A tryptophan on a short helix of the target, a bacterial Pleckstrin homology domain-containing protein, is the landmark of this site. Other aromatic and aliphatic side chains follow it along the helix and the adjoining loop, with a further hydrophobic patch on nearby strands. The binder is a three-helix miniprotein of 64 residues. All structures and binding outcomes here come from computation, and none has been measured.

Target sequence: MQLNLTTNRLTIELEWYEQLWAVTLERQMHIPLSRIDRATTEEPQSNWAEIRAPGTFLPGVIKAGTYYTKRGKEFWYVTSDRDYLTLELHDEPYRRIVITIPDNIVWAERIDRSLTELRSDRQIPIE

Starting binder: QLRSAKEVFDMLSKLAKENKNDPETLKQFKEFLKSFKDFLEENPDADDLGIAIFMHEYLKKNFQ

Co-folded model of the target and the binder:
């Protein structure tokens, strides 16, 4: 899994075997920074009342795929590595994206810095 | 969900179509398919959990 951060966009790219686990043909997710509410690194809570669409779940090993919750659709790709990155979104197909990625804290800090700069420059409307 | 061998093969077929011009990725598919086919022959009663464990061990061995 690779992340790329520009001044206005975050791109998440899956390897083919990550697409297999998540049961998705979407190789890249392009997320406007203006649609990211926050990025966090805390251990995410799985809601066991959620309904799994296509994907794979092995408790303690992997949770991958699309999950439907009371609050919306979520994308998960979490392994045993515990390097969590959670993106809370608005006006996107996914309300929340939950992944594990090396250097997750560095990525969360880079995203947070970019969100702060974007909001300061544009005064993004809060609805 | 990847719950059966058929679902794994169906997903790989779709991914192979999207990667038809990427011979390195297609080689990785061929190697995975050989290993998966050998697993199914050795484990004819494998359920969705057995397949998911096989796939986890394969990815750990080959892509970590």
């Amino acid at each position: 899994m690779q992340l790329n951060l520009t001044t206005n966009r975050l791109t998440i790219e899956l390897e083919w075997y990550e697409q297999l686990w998540a049961v998705t043909l979407e190789r890249q997710m392009h997320i406007p920074l203006s649609r990211i509410d926050r990025a966090t690194t805390e251990e995410p809570q799985s809601n066991w009342a959620e309904i799994r669409a296509p994907g794979t779940f092995l408790p303690g090993v992997i949770k991958a795929g699309t999950y439907y919750t009371k609050r919306g659709k979520e994308f998960w790709y979490v392994t045993s590595d515990r390097d969590y990155l959670t993106l809370e979104l608005h006006d996107e197909p996914y309300r929340r994206i939950v992944i594990t990625i090396p250097d997750n804290i560095v990525w969360a800090e880079r995203i947070d810095r970019s969100l702060t700069e974007l909001r300061s420059d544009r005064q993004i409307p809060i609805e | 969900q990847l719950r059966s061998a058929k679902e794994v093969f169906d997903m790989l077929s779709k991914l192979a179509k999207e990667n038809k011009n990427d011979p390195e990725t297609l080689k990785q598919f061929k190697e995975f398919l050989k290993s998966f086919k050998d697993f199914l022959e050795e484990n004819p009663d494998a359920d969705d959990l057995g397949i998911a464990i096989f796939m986890h061990e394969y990815l750990k061995k080959n892509f970590q």

That tryptophan is the target's W16, and its helix also presents Y17, Q19, L20 and W21. Each round mutates the baseline, meaning the best binder so far, and is judged against it.

Round 1 makes M11→Y in binder helix 1, where methionine lies against target L20, V23, T24 and L25. The variant comes out far behind in the prediction. Tyrosine keeps those neighbors, adds target Q19 and hydrogen-bonds to the backbone of T24 and L25, but binder H56 loses target W21. The rigid ring may shift the binder where flexible methionine fits easily.

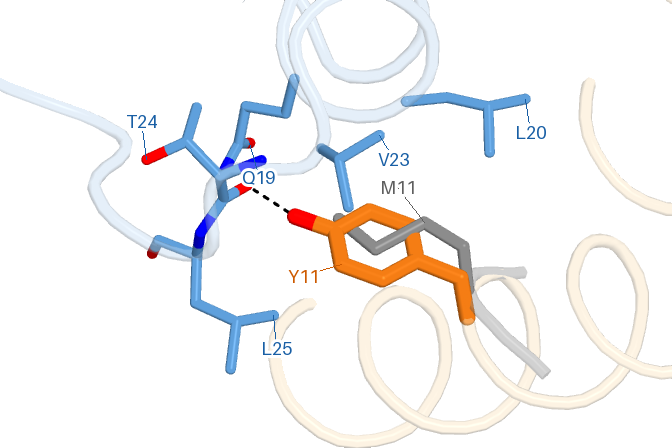
Binder M11→Y beside target Q19, L20, V23, T24 and L25, with the old side chain gray, the new one orange and target residues blue. The close-ups each come from a single predicted structure, whose polar contacts are dashed; the discussion ignores those that don't recur across predictions.

Round 2 pairs E18→Q in helix 1 with H56→Y in helix 3. The glutamate touches target L25, and the histidine target W21 and V61. Together the mutations are predicted to stabilize the complex, and both enter the baseline. Glutamine hydrogen-bonds to target Q19 and the L25 backbone, while tyrosine keeps histidine's partners and reaches target I62. Either polar pairing or fuller hydrophobic coverage could be responsible.

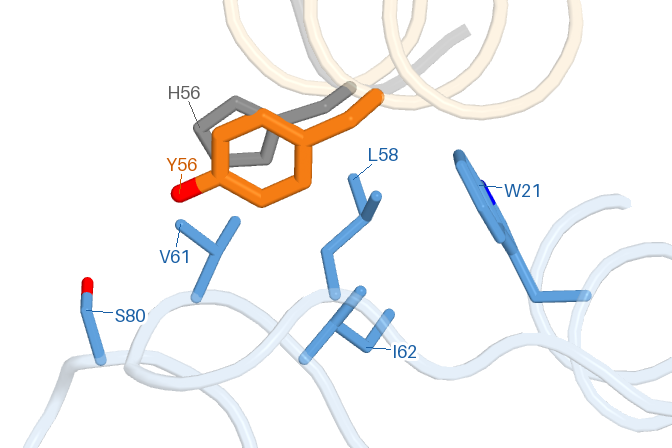
Binder H56→Y among target W21, L58, V61 and I62.

Round 3 combines L15→I in helix 1 with Q28→S in helix 2. The leucine meets target Q19, L20 and L25; the glutamine rests on target W16 and hydrogen-bonds to it. By the model, this variant is less likely to bind. Isoleucine trades L25 for W16, and serine keeps the hydrogen bond without the packing. Either loss might explain the setback.

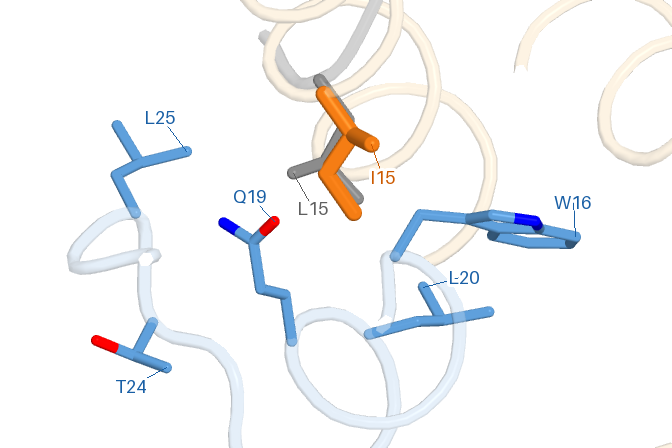
Binder L15→I with target W16, Q19, L20 and L25.

In round 4, helix 1 takes K14→V and Q18→S. The lysine leans on target L25, and the glutamine bonds to target Q19 and the L25 backbone. The prediction puts the pair far behind. Valine still touches L25, but serine has no lasting partner. Shortening both side chains may leave this edge poorly covered, though their effects cannot be separated.

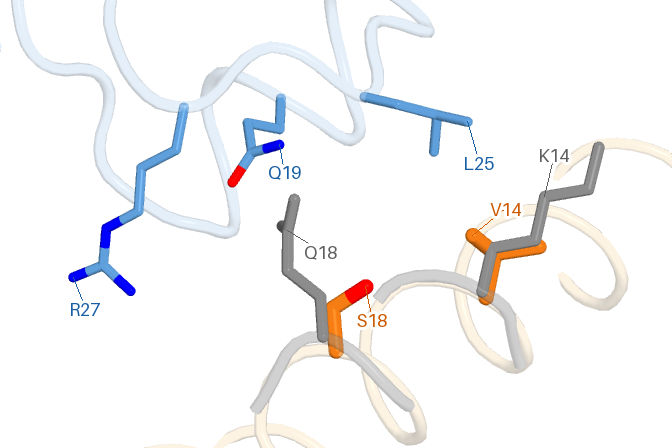
Binder K14→V and Q18→S near target Q19, L25 and R27.

Round 5 makes A52→L and L59→V in helix 3, where alanine contacts target L58 and leucine contacts target Y17 and W21. Predicted binding is essentially unchanged, so the baseline stays. Valine retains both aromatic partners, and the new leucine only grazes L58, suggesting that its extra bulk finds little use.

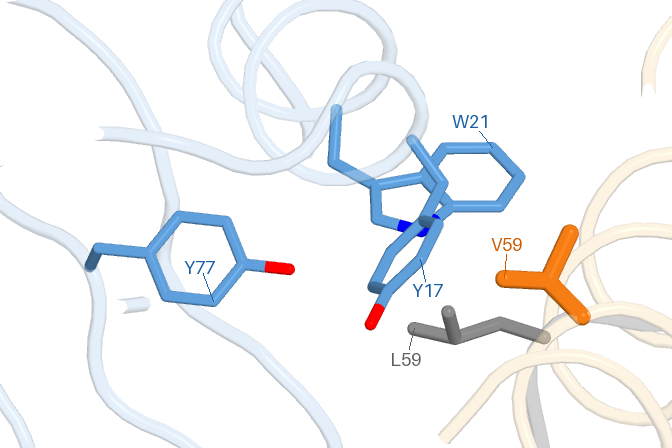
Binder L59→V beside target Y17 and W21.

Round 6 tries L59→F, replacing that same leucine against target Y17 and W21. This variant comes out ahead in the prediction and becomes the baseline. Phenylalanine spans target W16, Y17, L20 and W21, while binder F32 gives up L20. The ring may fit this aromatic surface better than leucine does, although its wider reach need not be the reason.

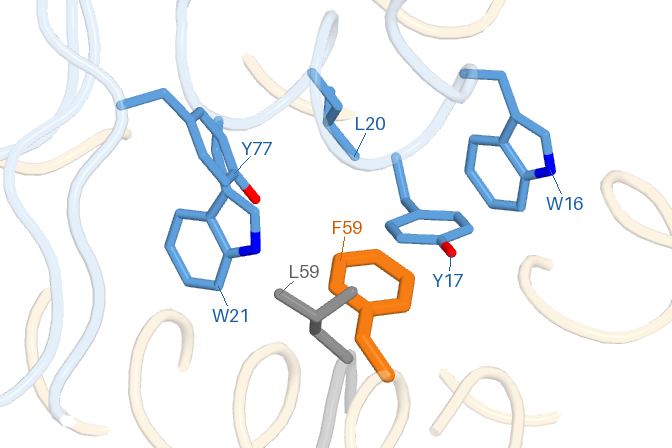
Binder L59→F against target W16, Y17, L20 and W21.

Round 7 introduces L12→A at a helix 1 leucine that touches target W16 and L20. The mutation is predicted to destabilize the complex. Alanine loses W16 and scarcely reaches L20. Binder F32 regains L20, but this probably fails to make up for the missing hydrophobic bulk.

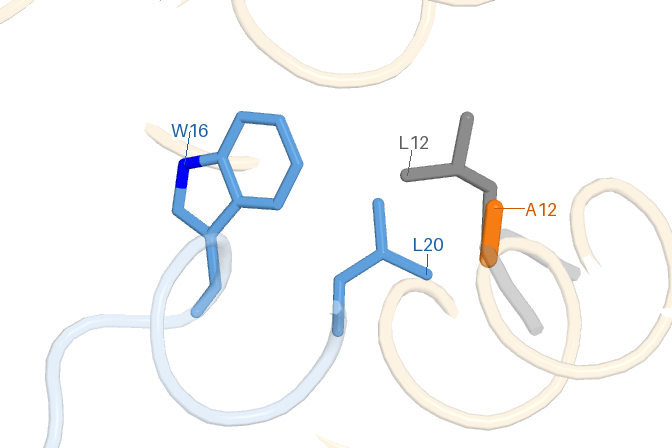
Binder L12→A next to target W16 and L20.

Round 8 makes R3→L in the binder's opening loop. In the baseline, arginine lies against target V23 and hydrogen-bonds to the target's G55 backbone. The model finds the variant more likely to bind, and L3 is carried forward. Leucine gives up the hydrogen bond and settles on target L20 and V23, which plausibly suit a nonpolar neighbor better than a charged one. Other shifts may contribute: binder L15 gains target W16, binder L49 gains target L58, and binder L15 and M55 leave L20.

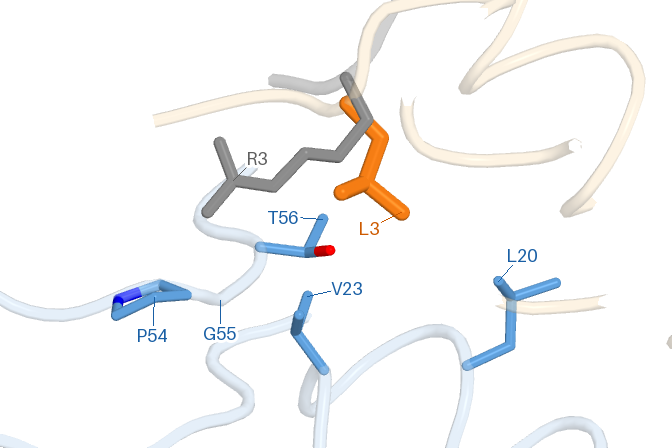
Binder R3→L near target L20, V23 and G55.

Round 9 applies F59→I to the helix 3 ring that covers target W16, Y17, L20 and W21. The prediction is about level, and phenylalanine stays. Isoleucine touches only Y17 and W21, as leucine does in earlier designs, so the contacts do not explain why it matches phenylalanine. Binder M55 returns to target L20 and might compensate.

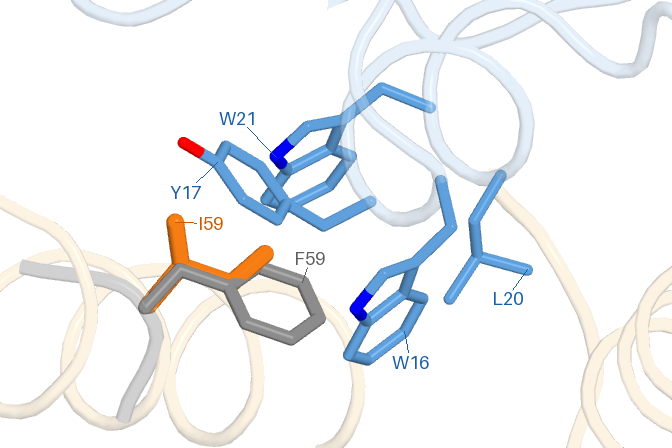
Binder F59→I with target W16, Y17, L20 and W21.

In round 10, Q28→N shortens the helix 2 glutamine that both touches and hydrogen-bonds to target W16. By the model, binding is about as likely as before, and the mutation is not kept. Asparagine stays against the ring without the hydrogen bond, which suggests that this bond is dispensable.

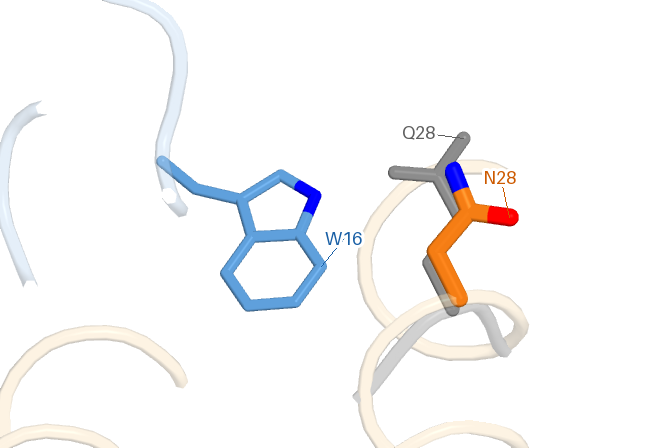
Binder Q28→N beside target W16.

Round 11 makes Q18→E, restoring the starting residue where the binder's glutamine bonds to target Q19 and the L25 backbone. Predicted stability hardly moves, and glutamine remains. Glutamate loses those bonds and merely brushes L25. This points to H56→Y as the likelier source of the gain in round 2, and argues against blaming round 4 on lost hydrogen bonds alone.

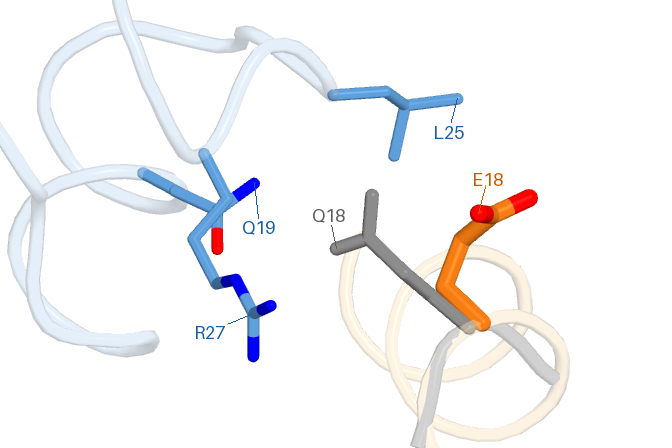
Binder Q18→E near target Q19, L25 and R27.

Round 12 tests T25→I in helix 2, where threonine borders target W16. The variant comes out neither ahead nor behind in the prediction and is set aside. Isoleucine meets the same ring, so greater hydrophobicity here seems to add little.

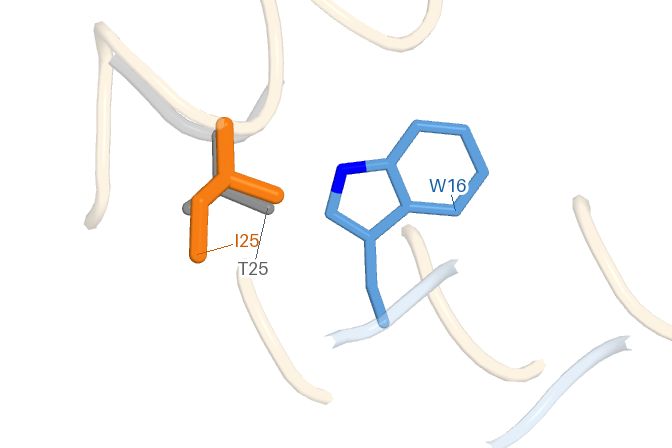
Binder T25→I alongside target W16.

Round 13 makes L15→T at the helix 1 leucine now touching target W16, Q19 and L25. The result is far less likely to bind, by the model. No reliable bound arrangement emerges, so new contacts cannot be described. A smaller, polar side chain probably serves this largely hydrophobic spot poorly.

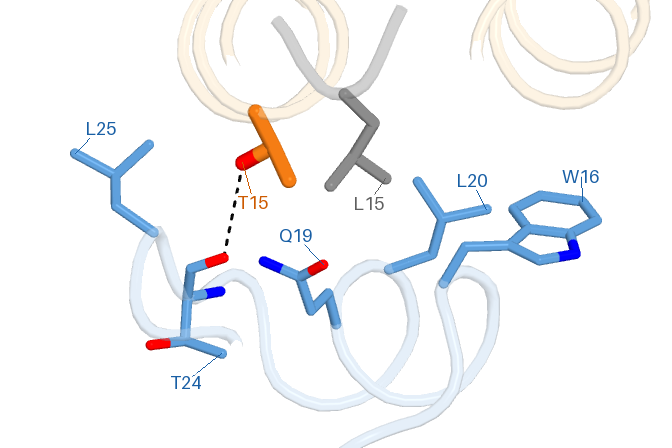
Binder L15→T among target W16, Q19, L20 and L25.

Round 14 joins M11→E in helix 1 to F63→N in helix 3. The methionine covers target L20, V23, T24 and L25, and the phenylalanine target W16 and Y17. The pair is predicted to destabilize the complex severely, and the binder cannot be placed with confidence. Both mutations set polar groups against nonpolar surface, a likely cost that cannot be assigned to either alone.

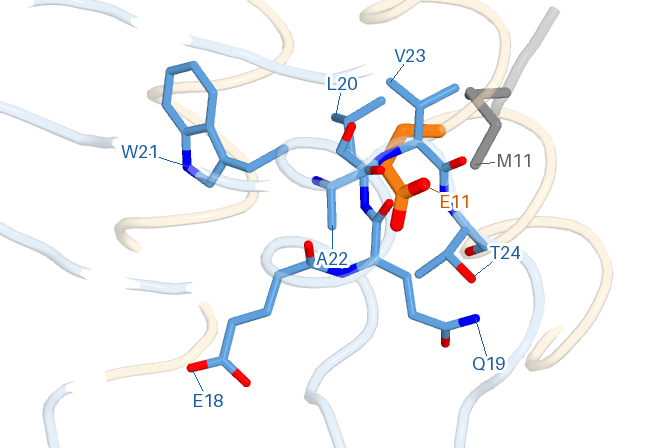
Binder M11→E, overlaid on the earlier design's pose, near target L20, V23 and T24.

Round 15 brings M55→L to helix 3, where methionine sits against target W21. The prediction shows no real change, and methionine is retained. Leucine keeps the W21 contact, so either hydrophobic side chain appears adequate.

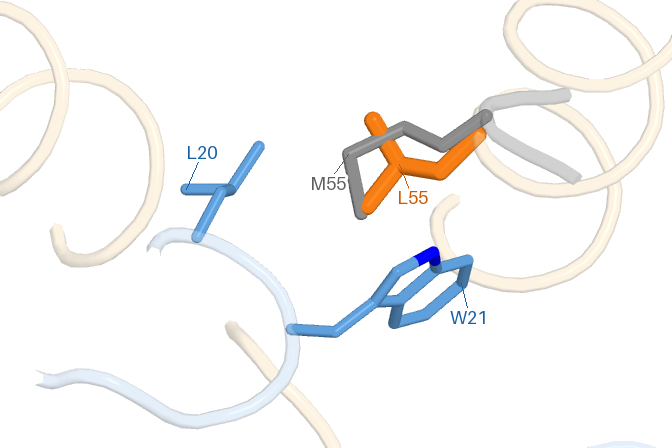
Binder M55→L beside target L20 and W21.

Round 16 makes F63→I at the end of helix 3, where the ring meets target W16 and Y17. The variant roughly ties with the baseline in the prediction and is not adopted. Isoleucine reaches both partners, suggesting that this position does not need to be aromatic.

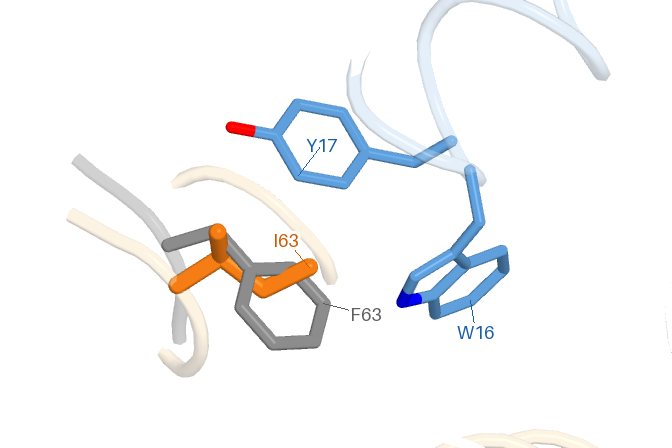
Binder F63→I against target W16 and Y17.

The best design overall is the baseline from round 8, carrying R3→L, E18→Q, H56→Y and L59→F. It comes out far ahead of the start in the prediction, with a confidently modelled interface.

Final binder: QLLSAKEVFDMLSKLAKQNKNDPETLKQFKEFLKSFKDFLEENPDADDLGIAIFMYEYFKKNFQ

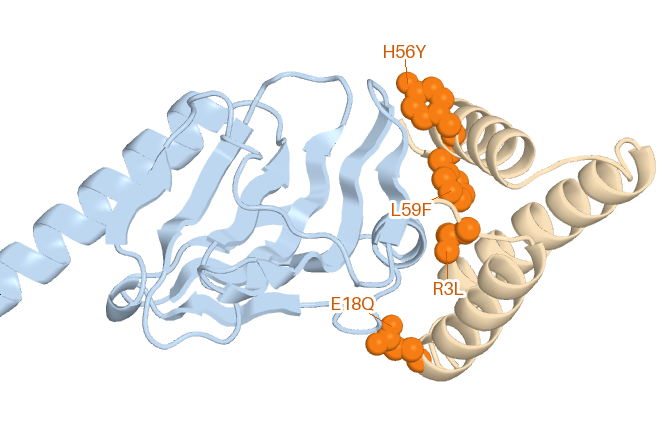
The whole final complex, with the target pale blue, the binder pale orange and the side chains from R3→L, E18→Q, H56→Y and L59→F as orange spheres.

The predictions favor a binder that wraps well-fitted hydrophobic side chains around target W16, Y17, L20 and W21 and continues over V23 and L25. On binder helix 1, that means flexible methionine at 11 and leucines at 12 and 15, joined by leucine at 3 in the opening loop. On helix 3, they favor phenylalanine or isoleucine at 59 and probably tyrosine at 56, facing target W21 and V61.

Other binder positions allow a choice: glutamine or glutamate at 18, threonine or isoleucine at 25, glutamine or asparagine at 28, methionine or leucine at 55, and phenylalanine or isoleucine at 63. The predictions disfavor tyrosine at 11, alanine at 12 and threonine at 15. They also disfavor L15→I with Q28→S, K14→V with Q18→S, and M11→E with F63→N, each tested only as a pair. Across this site, modelled binding appears to depend more on nonpolar fit than on added hydrogen bonds.